# Shaping a minibinder against a GAF domain-containing protein

A leucine projects from the first helix of the target, a GAF domain-containing protein, offering a hydrophobic foothold among glutamates and lysines. The starting design, a 64-residue minibinder, lays its own first helix across this leucine and extends its N-terminal loop toward the target's C-terminal helix.

Target sequence: MNETIKSKENYELVQLKIESLLEDESDWVSAMATVVSELHNNFSHFNWTGFYRVTSPSLLKIGPYQGTHGCLTIPFSKGICGAAAREKQTQLVPDVHEREDHIACSSSTLSEIVIPVLDSNQNVLAVLDIDSDTENAFSSFDKDFLEKLCKYLGKKYS

Starting binder: DYSDFADTNNAGLTPAQRDQKKMARIARMLELESEKLARDPGDTEARRSYDADLRTYNELAARQ

In silico complex, binder last:
């Protein structure tokens, strides 16, 4: 079985699990914690998985996460997470050391994807941040799935 | 491409109909988990997930 077929089956399973677990869940914090757990524990290249929440104007604070301890606070002006929040666009980063705006919250991170969670008014609620210790770990399949997930979350919990 | 996350419209569904939708979703999960276990019988995470999902499926089925 090649890696692409296994990855697609894993994403379908994770999607079905998240839909089941969140169907009757109205609490945003519980939803974030659930999503982080399902993503982090089903993809071995997800070495840090977490949300950063908008808690005041232009400021992100760490939300539910799995992995080693990360930065607790990230202003919109800094980092790849800040860029995702500021630009309201996915940041797909094949090599974090080629980004001037990279903040080294984890010394082992080599690639990263950050997806904004937008409400129905296009305001940022949070960003989903996933770090990998493998270079170029995130494909267009990962990006497409994670964007659909974050769109679902923004619609459901705003 | 992946399908959009379910826009689950439960409006107008009875409790039994909601259970049937949940059971259909879990049946697909069990199928995928079975395929993972066929490829790697030592996959302890897939085994744990399968056992938990089967338990949930049987609880829903018993309510029908």
């Amino acid at each position: 079985m090649n890696e692409t077929i296994k990855s697609k089956e894993n994403y379908e399973l994770v999607q079905l699990k998240i839909e089941s677990l969140l169907e009757d869940e109205s609490d945003w914090v519980s939803a974030m914690a659930t999503v982080v757990s399902e993503l982090h524990n089903n993809f071995s290249h997800f070495n840090w998985t977490g949300f950063y929440r908008v808690t005041s104007p232009s400021l992100l604070k760490i939300g539910p996460y799995q992995g080693t301890h990360g930065c607790l606070t990230i202003p919109f002006s800094k980092g790849i997470c800040g860029a995702a929040a500021r630009e309201k666009q996915t940041q797909l980063v094949p090599d974090v050391h080629e980004r001037e705006d990279h903040i080294a919250c984890s010394s082992s991170t080599l690639s990263e994807i950050v997806i904004p969670v937008l409400d129905s008014n296009q305001n940022v609620l949070a960003v989903l941040d996933i770090d990998s210790d493998t270079e170029n770990a995130f494909s267009s399949f990962d990006k497409d799935f994670l964007e659909k997930l974050c769109k679902y979350l923004g619609k459901k919990y705003s | 491409d992946y399908s959009d996350f379910a826009d689950t419209n439960n409006a107008g569904l009875t409790p039994a109909q909601r259970d049937q939708k949940k059971m259909a979703r879990i049946a697909r999960m069990l199928e995928l988990e079975s395929e993972k276990l066929a490829r790697d019988p030592g996959d302890t995470e897939a085994r744990r997930s399968y056992d938990a999902d089967l338990r949930t499926y049987n609880e829903l089925a018993a309510r029908q």

All structures here are predictions, and every effect on binding is computed from them rather than measured. Each variant makes one substitution in the baseline, the best design so far, and replaces it only by ranking better.

## The first helix of the binder

R25M replaces binder Arg25, which lies against target Leu16, Glu19 and Ser20, hydrogen-bonds to that serine and forms a salt bridge with Glu23. The variant ranks about level with the baseline and is set aside. Methionine still touches Glu19 and Ser20 but makes neither polar link, while binder Glu33 gains a salt bridge to target Lys17. The arginine's links may be worth little, or the new pairing may offset their loss.

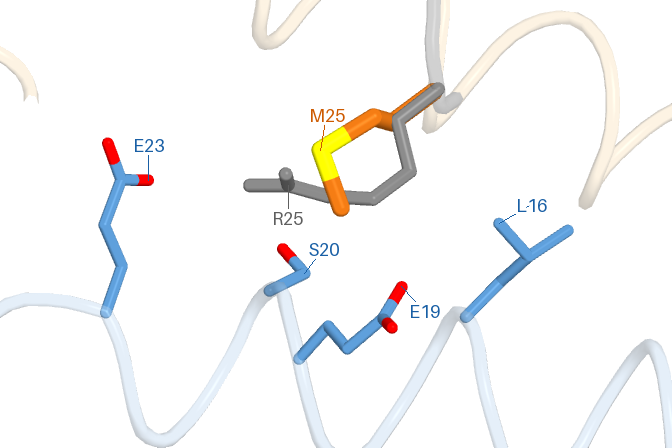
R25M beside target Leu16, Glu19, Ser20 and Glu23, with the old side chain in gray, the new one in orange and target residues in blue. Each close-up shows one of several predicted models, with close polar atoms joined by dashes; only those that persist from model to model count as bonds in the text.

E35R changes binder Glu35, which sits close to another negative charge, target Glu9. This substitution is predicted to boost binding, and it enters the baseline. Arg35 forms a salt bridge with Glu9, and binder Arg39 now rests against target Lys6. Relief of the repulsion between carboxylates is a likely cause, although this variant alone cannot separate that from the new attraction.

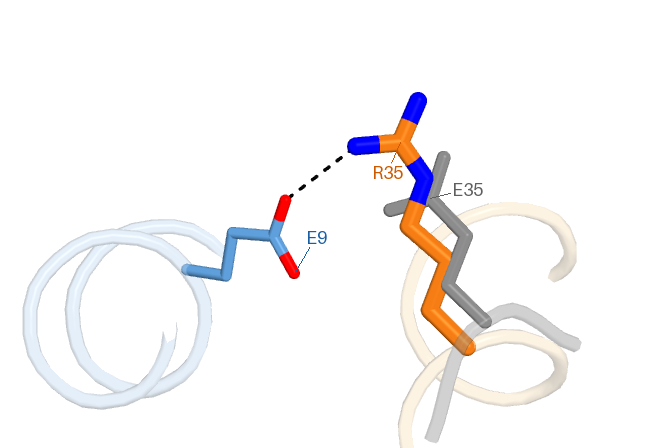
E35R with target Glu9.

L32A shortens binder Leu32, which nestles among target Glu9, Glu12 and Leu13, the projecting leucine. The result ranks far worse, so Leu32 stays. Alanine reaches only Leu13, and the contacts just gained by binder Arg35 and Arg39 disappear. Leucine probably fills the space between the helices, covering Leu13 and the nonpolar stems of the glutamates while holding neighboring side chains in position.

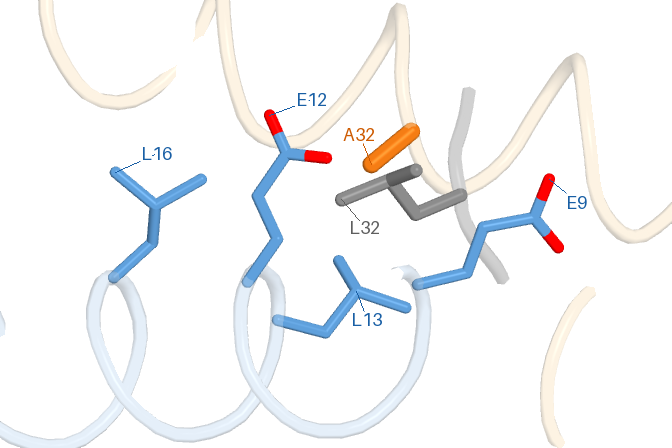
L32A among target Glu9, Glu12, Leu13 and Leu16.

One helical turn away, R28Q alters binder Arg28, which pairs with target Glu12 and leans on Leu16. The variant is predicted to bind worse and is dropped. Glutamine loses the salt bridge and only grazes Leu16, and new hydrogen bonds from the binder's loop to target Gln15 and Tyr152 do not compensate. Arginine seems to suit this spot because it combines a positive tip with a long stem that can cover a hydrophobic neighbor.

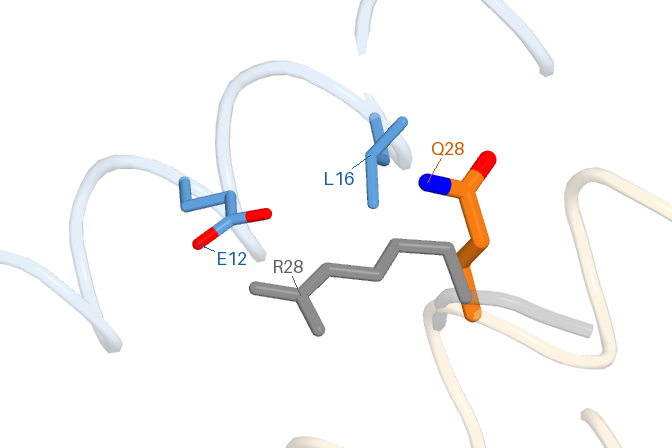
R28Q next to target Glu12 and Leu16.

## The N-terminal loop and the second helix

T8Y puts an aromatic ring in place of binder Thr8, a loop residue touching target Glu23. Predicted binding is essentially unchanged, and the baseline keeps threonine. Tyrosine contacts Glu19 and Glu23 and hydrogen-bonds to Glu19, while binder Arg25 and Arg39 add contacts with target Ser20 and Met1, respectively. Extra surface contacts need not help, perhaps because they replace good interactions with water.

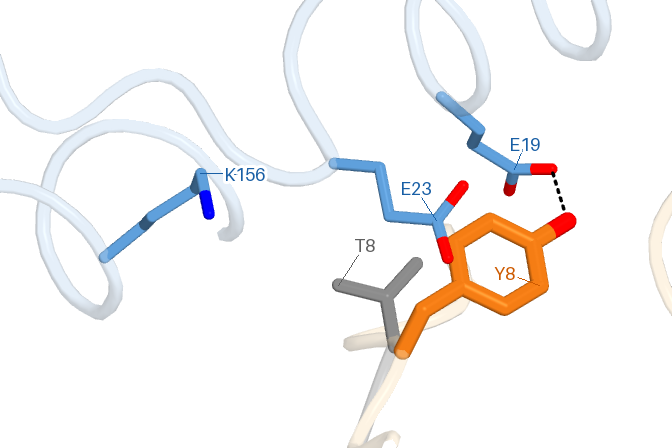
T8Y with target Glu19, Glu23 and Lys156.

D53N removes the charge from binder Asp53, a second-helix residue with no consistent target contact in this baseline. The ranking hardly moves, so aspartate remains. Asparagine finds no steady partner either, which probably explains the indifference.

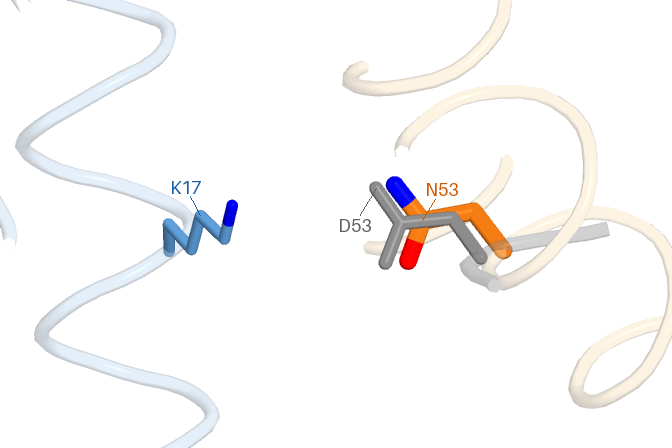
D53N shown with target Lys17.

Y2Q exchanges binder Tyr2, whose ring lies on target Tyr11, Phe141 and Phe145 and whose backbone hydrogen-bonds to Lys148. The variant is predicted to bind about as well as the baseline and is not adopted. Glutamine preserves the backbone bond but gives up the aromatic contacts, and binder Asn10 loses its hydrogen bond to target Glu23. The contacts do not explain why these losses cost so little.

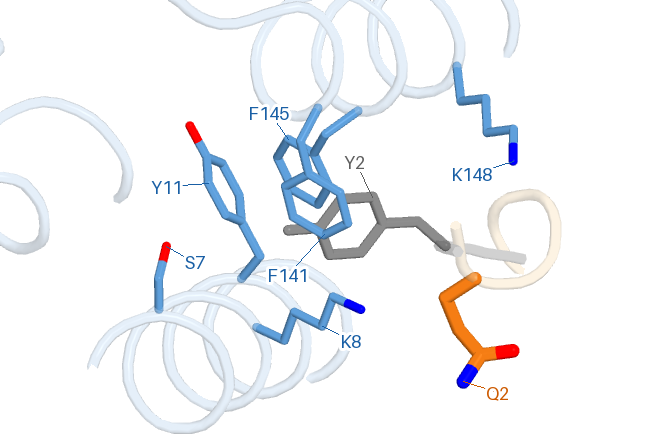
Y2Q near target Tyr11, Phe141, Phe145 and Lys148.

T8K returns to binder Thr8 and its contact with target Glu23, this time introducing a positive charge. It ranks neither better nor worse, and Thr8 is retained. Despite the acidic residues nearby, lysine settles on no target partner. A flexible side chain on a loop may simply stay in solvent, and together with T8Y this suggests that the position contributes little.

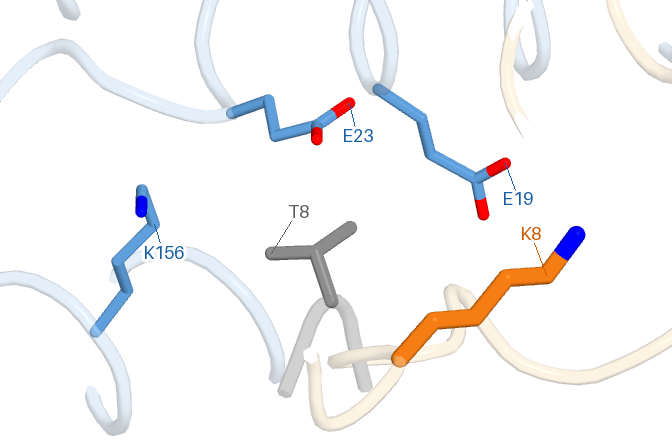
T8K with target Glu19, Glu23 and Lys156.

F5Y adds a hydroxyl to binder Phe5, which sits in a groove lined by target Gln15, Ile18 and Glu19 on one side and Phe145, Lys148, Leu149 and Tyr152 on the other. The predicted effect on binding is negligible, leaving Phe5 in place. Tyrosine occupies the same groove but no longer touches Ile18 or Phe145. Elsewhere, binder Arg25 gains a hydrogen bond to target Ser20, and binder Lys36 loses one to target Asn10. The groove apparently accommodates either ring.

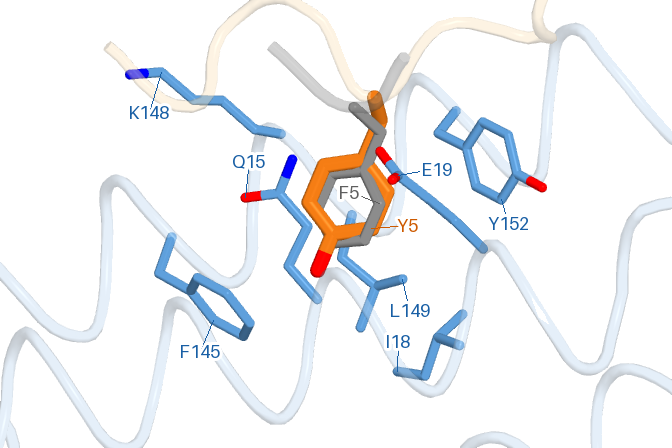
F5Y among target Gln15, Ile18, Glu19, Phe145, Lys148, Leu149 and Tyr152.

On the second helix, E45F replaces binder Glu45, which only brushes target Asn41. The substitution is predicted to stabilize the complex and joins E35R in the baseline. Phe45 lies against target Glu38 and Asn41. In the distant loop, binder Ser3 gains a backbone hydrogen bond to target Gln15, and binder Asp7 hydrogen-bonds to target Tyr152 and contacts Lys156. The broad ring plausibly gives the second helix a resting place that glutamate did not provide, though the loop contacts may share in the gain.

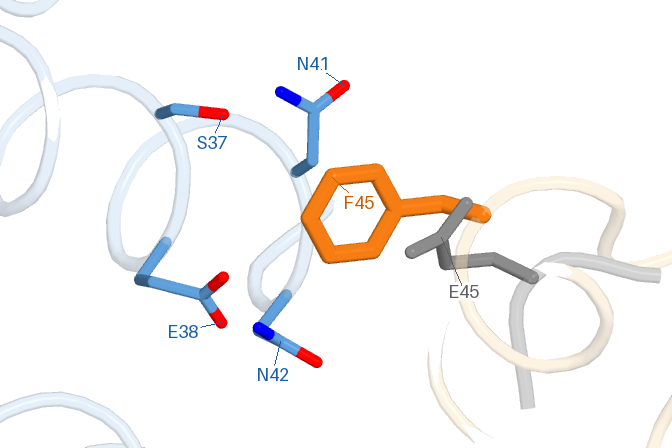
E45F beside target Ser37, Glu38, Asn41 and Asn42.

## The charged side chains of the first helix

E33A trims binder Glu33, which in this baseline touches target Leu13 and forms a salt bridge with Lys17. The variant ranks about the same and is not carried forward. Alanine keeps the Leu13 contact without the salt bridge, while binder Ser49 hydrogen-bonds to Lys17 and binder Lys36 leaves Leu13 and bonds to target Asn42. These rearrangements may make up for the missing charge pair.

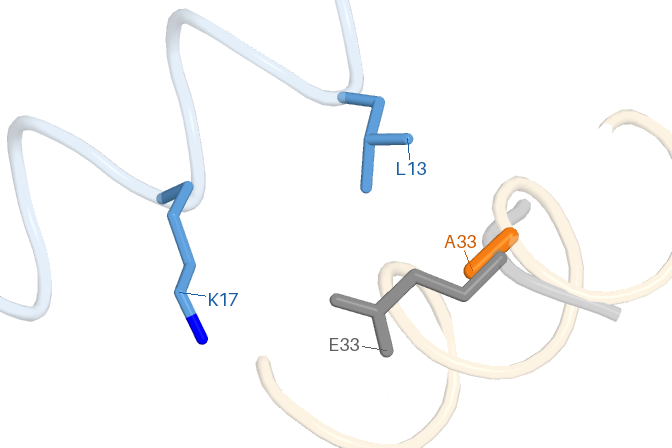
E33A with target Leu13 and Lys17.

K36F places a ring at binder Lys36, which hydrogen-bonds to target Asn10 and runs alongside Leu13. This is predicted to diminish binding sharply, and the baseline keeps its lysine. Phenylalanine contacts target Glu9, Asn10 and Leu13 but cannot make the hydrogen bond, and binder Phe45 loses touch with target Glu38. A rigid, bulky ring probably fits this partly polar spot poorly and may disturb the seating of the second helix.

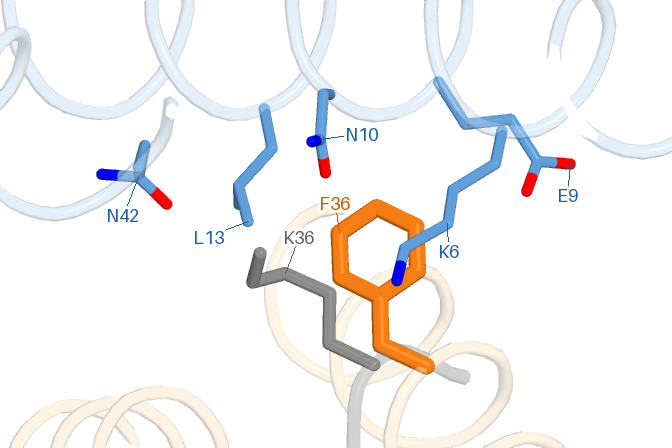
K36F among target Lys6, Glu9, Asn10, Leu13 and Asn42.

R35Y revisits binder Arg35, now the salt-bridge partner of target Glu9. Predicted binding holds steady, and arginine stays. Tyrosine rests against Glu9 with no charge pairing, which suggests that the earlier gain came mainly from removing glutamate.

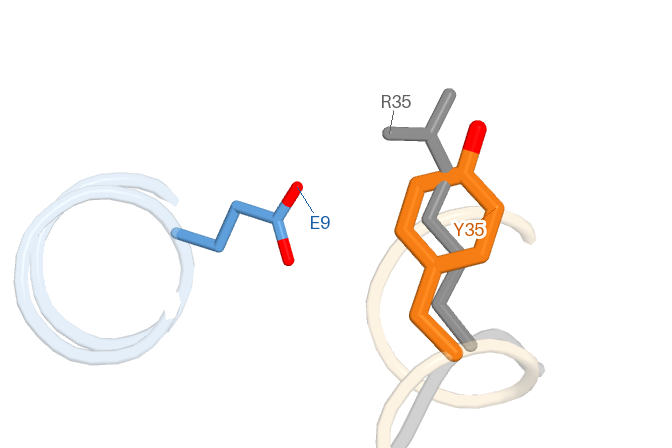
R35Y next to target Glu9.

R25Y swaps out binder Arg25, which here contacts target Leu16 and Ser20 and pairs with Glu23. The variant ranks alongside the baseline without displacing it. Tyrosine covers Leu16 and Glu19 and hydrogen-bonds to the latter. In the loop, binder Tyr2 loses its contact with target Tyr11 and binder Asp7 its bond to target Tyr152, but binder Asp1 also escapes the like charge of target Asp144. Since methionine was tolerated too, position 25 seems to accept varied large side chains.

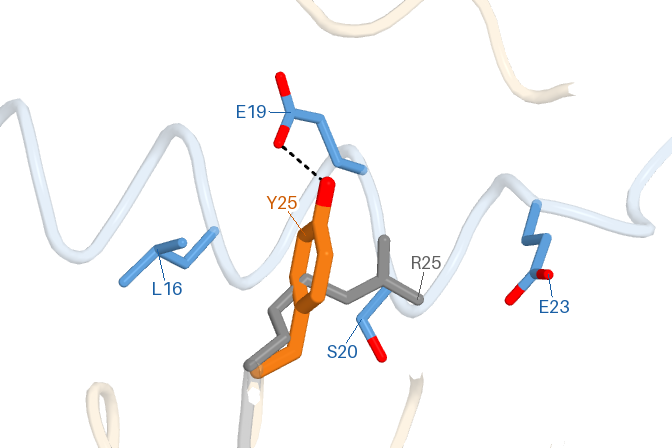
R25Y beside target Leu16, Glu19, Ser20 and Glu23.

## Either side of the turn between the helices

F45L substitutes a smaller, branched hydrophobic side chain for binder Phe45, which lies on target Glu38 and Asn41. The change is predicted to destabilize the complex, so Phe45 is kept. Leucine makes only glancing contact with target Asn41 and Asn42, and binder Asp7 loses its links to target Tyr152 and Lys156. Hydrophobicity alone appears insufficient: the ring's reach and flat face probably supply packing that neither leucine nor glutamate achieves.

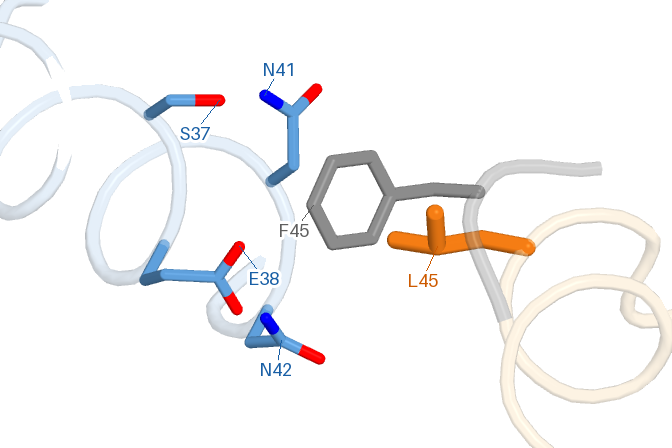
F45L with target Ser37, Glu38, Asn41 and Asn42.

R35I puts isoleucine in place of binder Arg35, which pairs with target Glu9. There is no appreciable change in rank, and the baseline stands. Isoleucine scarcely reaches Glu9. With arginine, tyrosine and isoleucine all faring alike, the simplest inference is that this position mainly needs to avoid a negative charge.

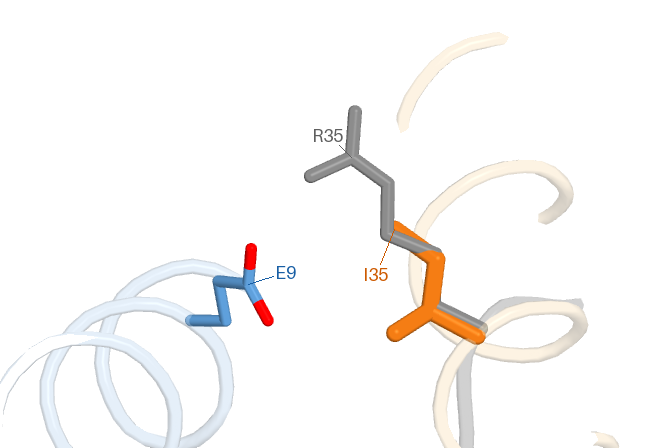
R35I beside target Glu9.

## The interface as a whole

The best design carries E35R and E45F. It ranks far better than the starting binder, and its interface is predicted with confidence.

Final binder: DYSDFADTNNAGLTPAQRDQKKMARIARMLELESRKLARDPGDTFARRSYDADLRTYNELAARQ

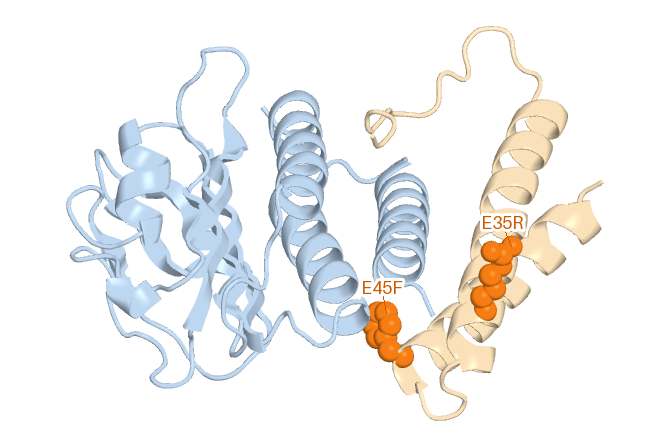
The final complex, with the target in pale blue, the binder in pale orange and the side chains introduced by E35R and E45F as orange spheres.

The predictions favor a binder whose first helix fits closely along the target's surface from Glu9 to Leu16. On that helix they favor a substantial hydrophobic side chain such as leucine at position 32, a long cation at 28 to meet target Glu12 and Leu16, and a flexible hydrogen-bond donor such as lysine at 36 to meet target Asn10. On the second helix, they favor an aromatic ring at 45 against target Glu38 and Asn41. The groove around binder position 5 accepts phenylalanine or tyrosine, though nothing nonaromatic was tested there.

Binder positions 2, 8, 25, 33 and 53 tolerate the individual substitutions tried, without a predicted gain. What the predictions disfavor is an acid at 35 facing target Glu9, a small side chain at 32, a shorter neutral one at 28, a bulky ring at 36, and the loss of the ring at 45.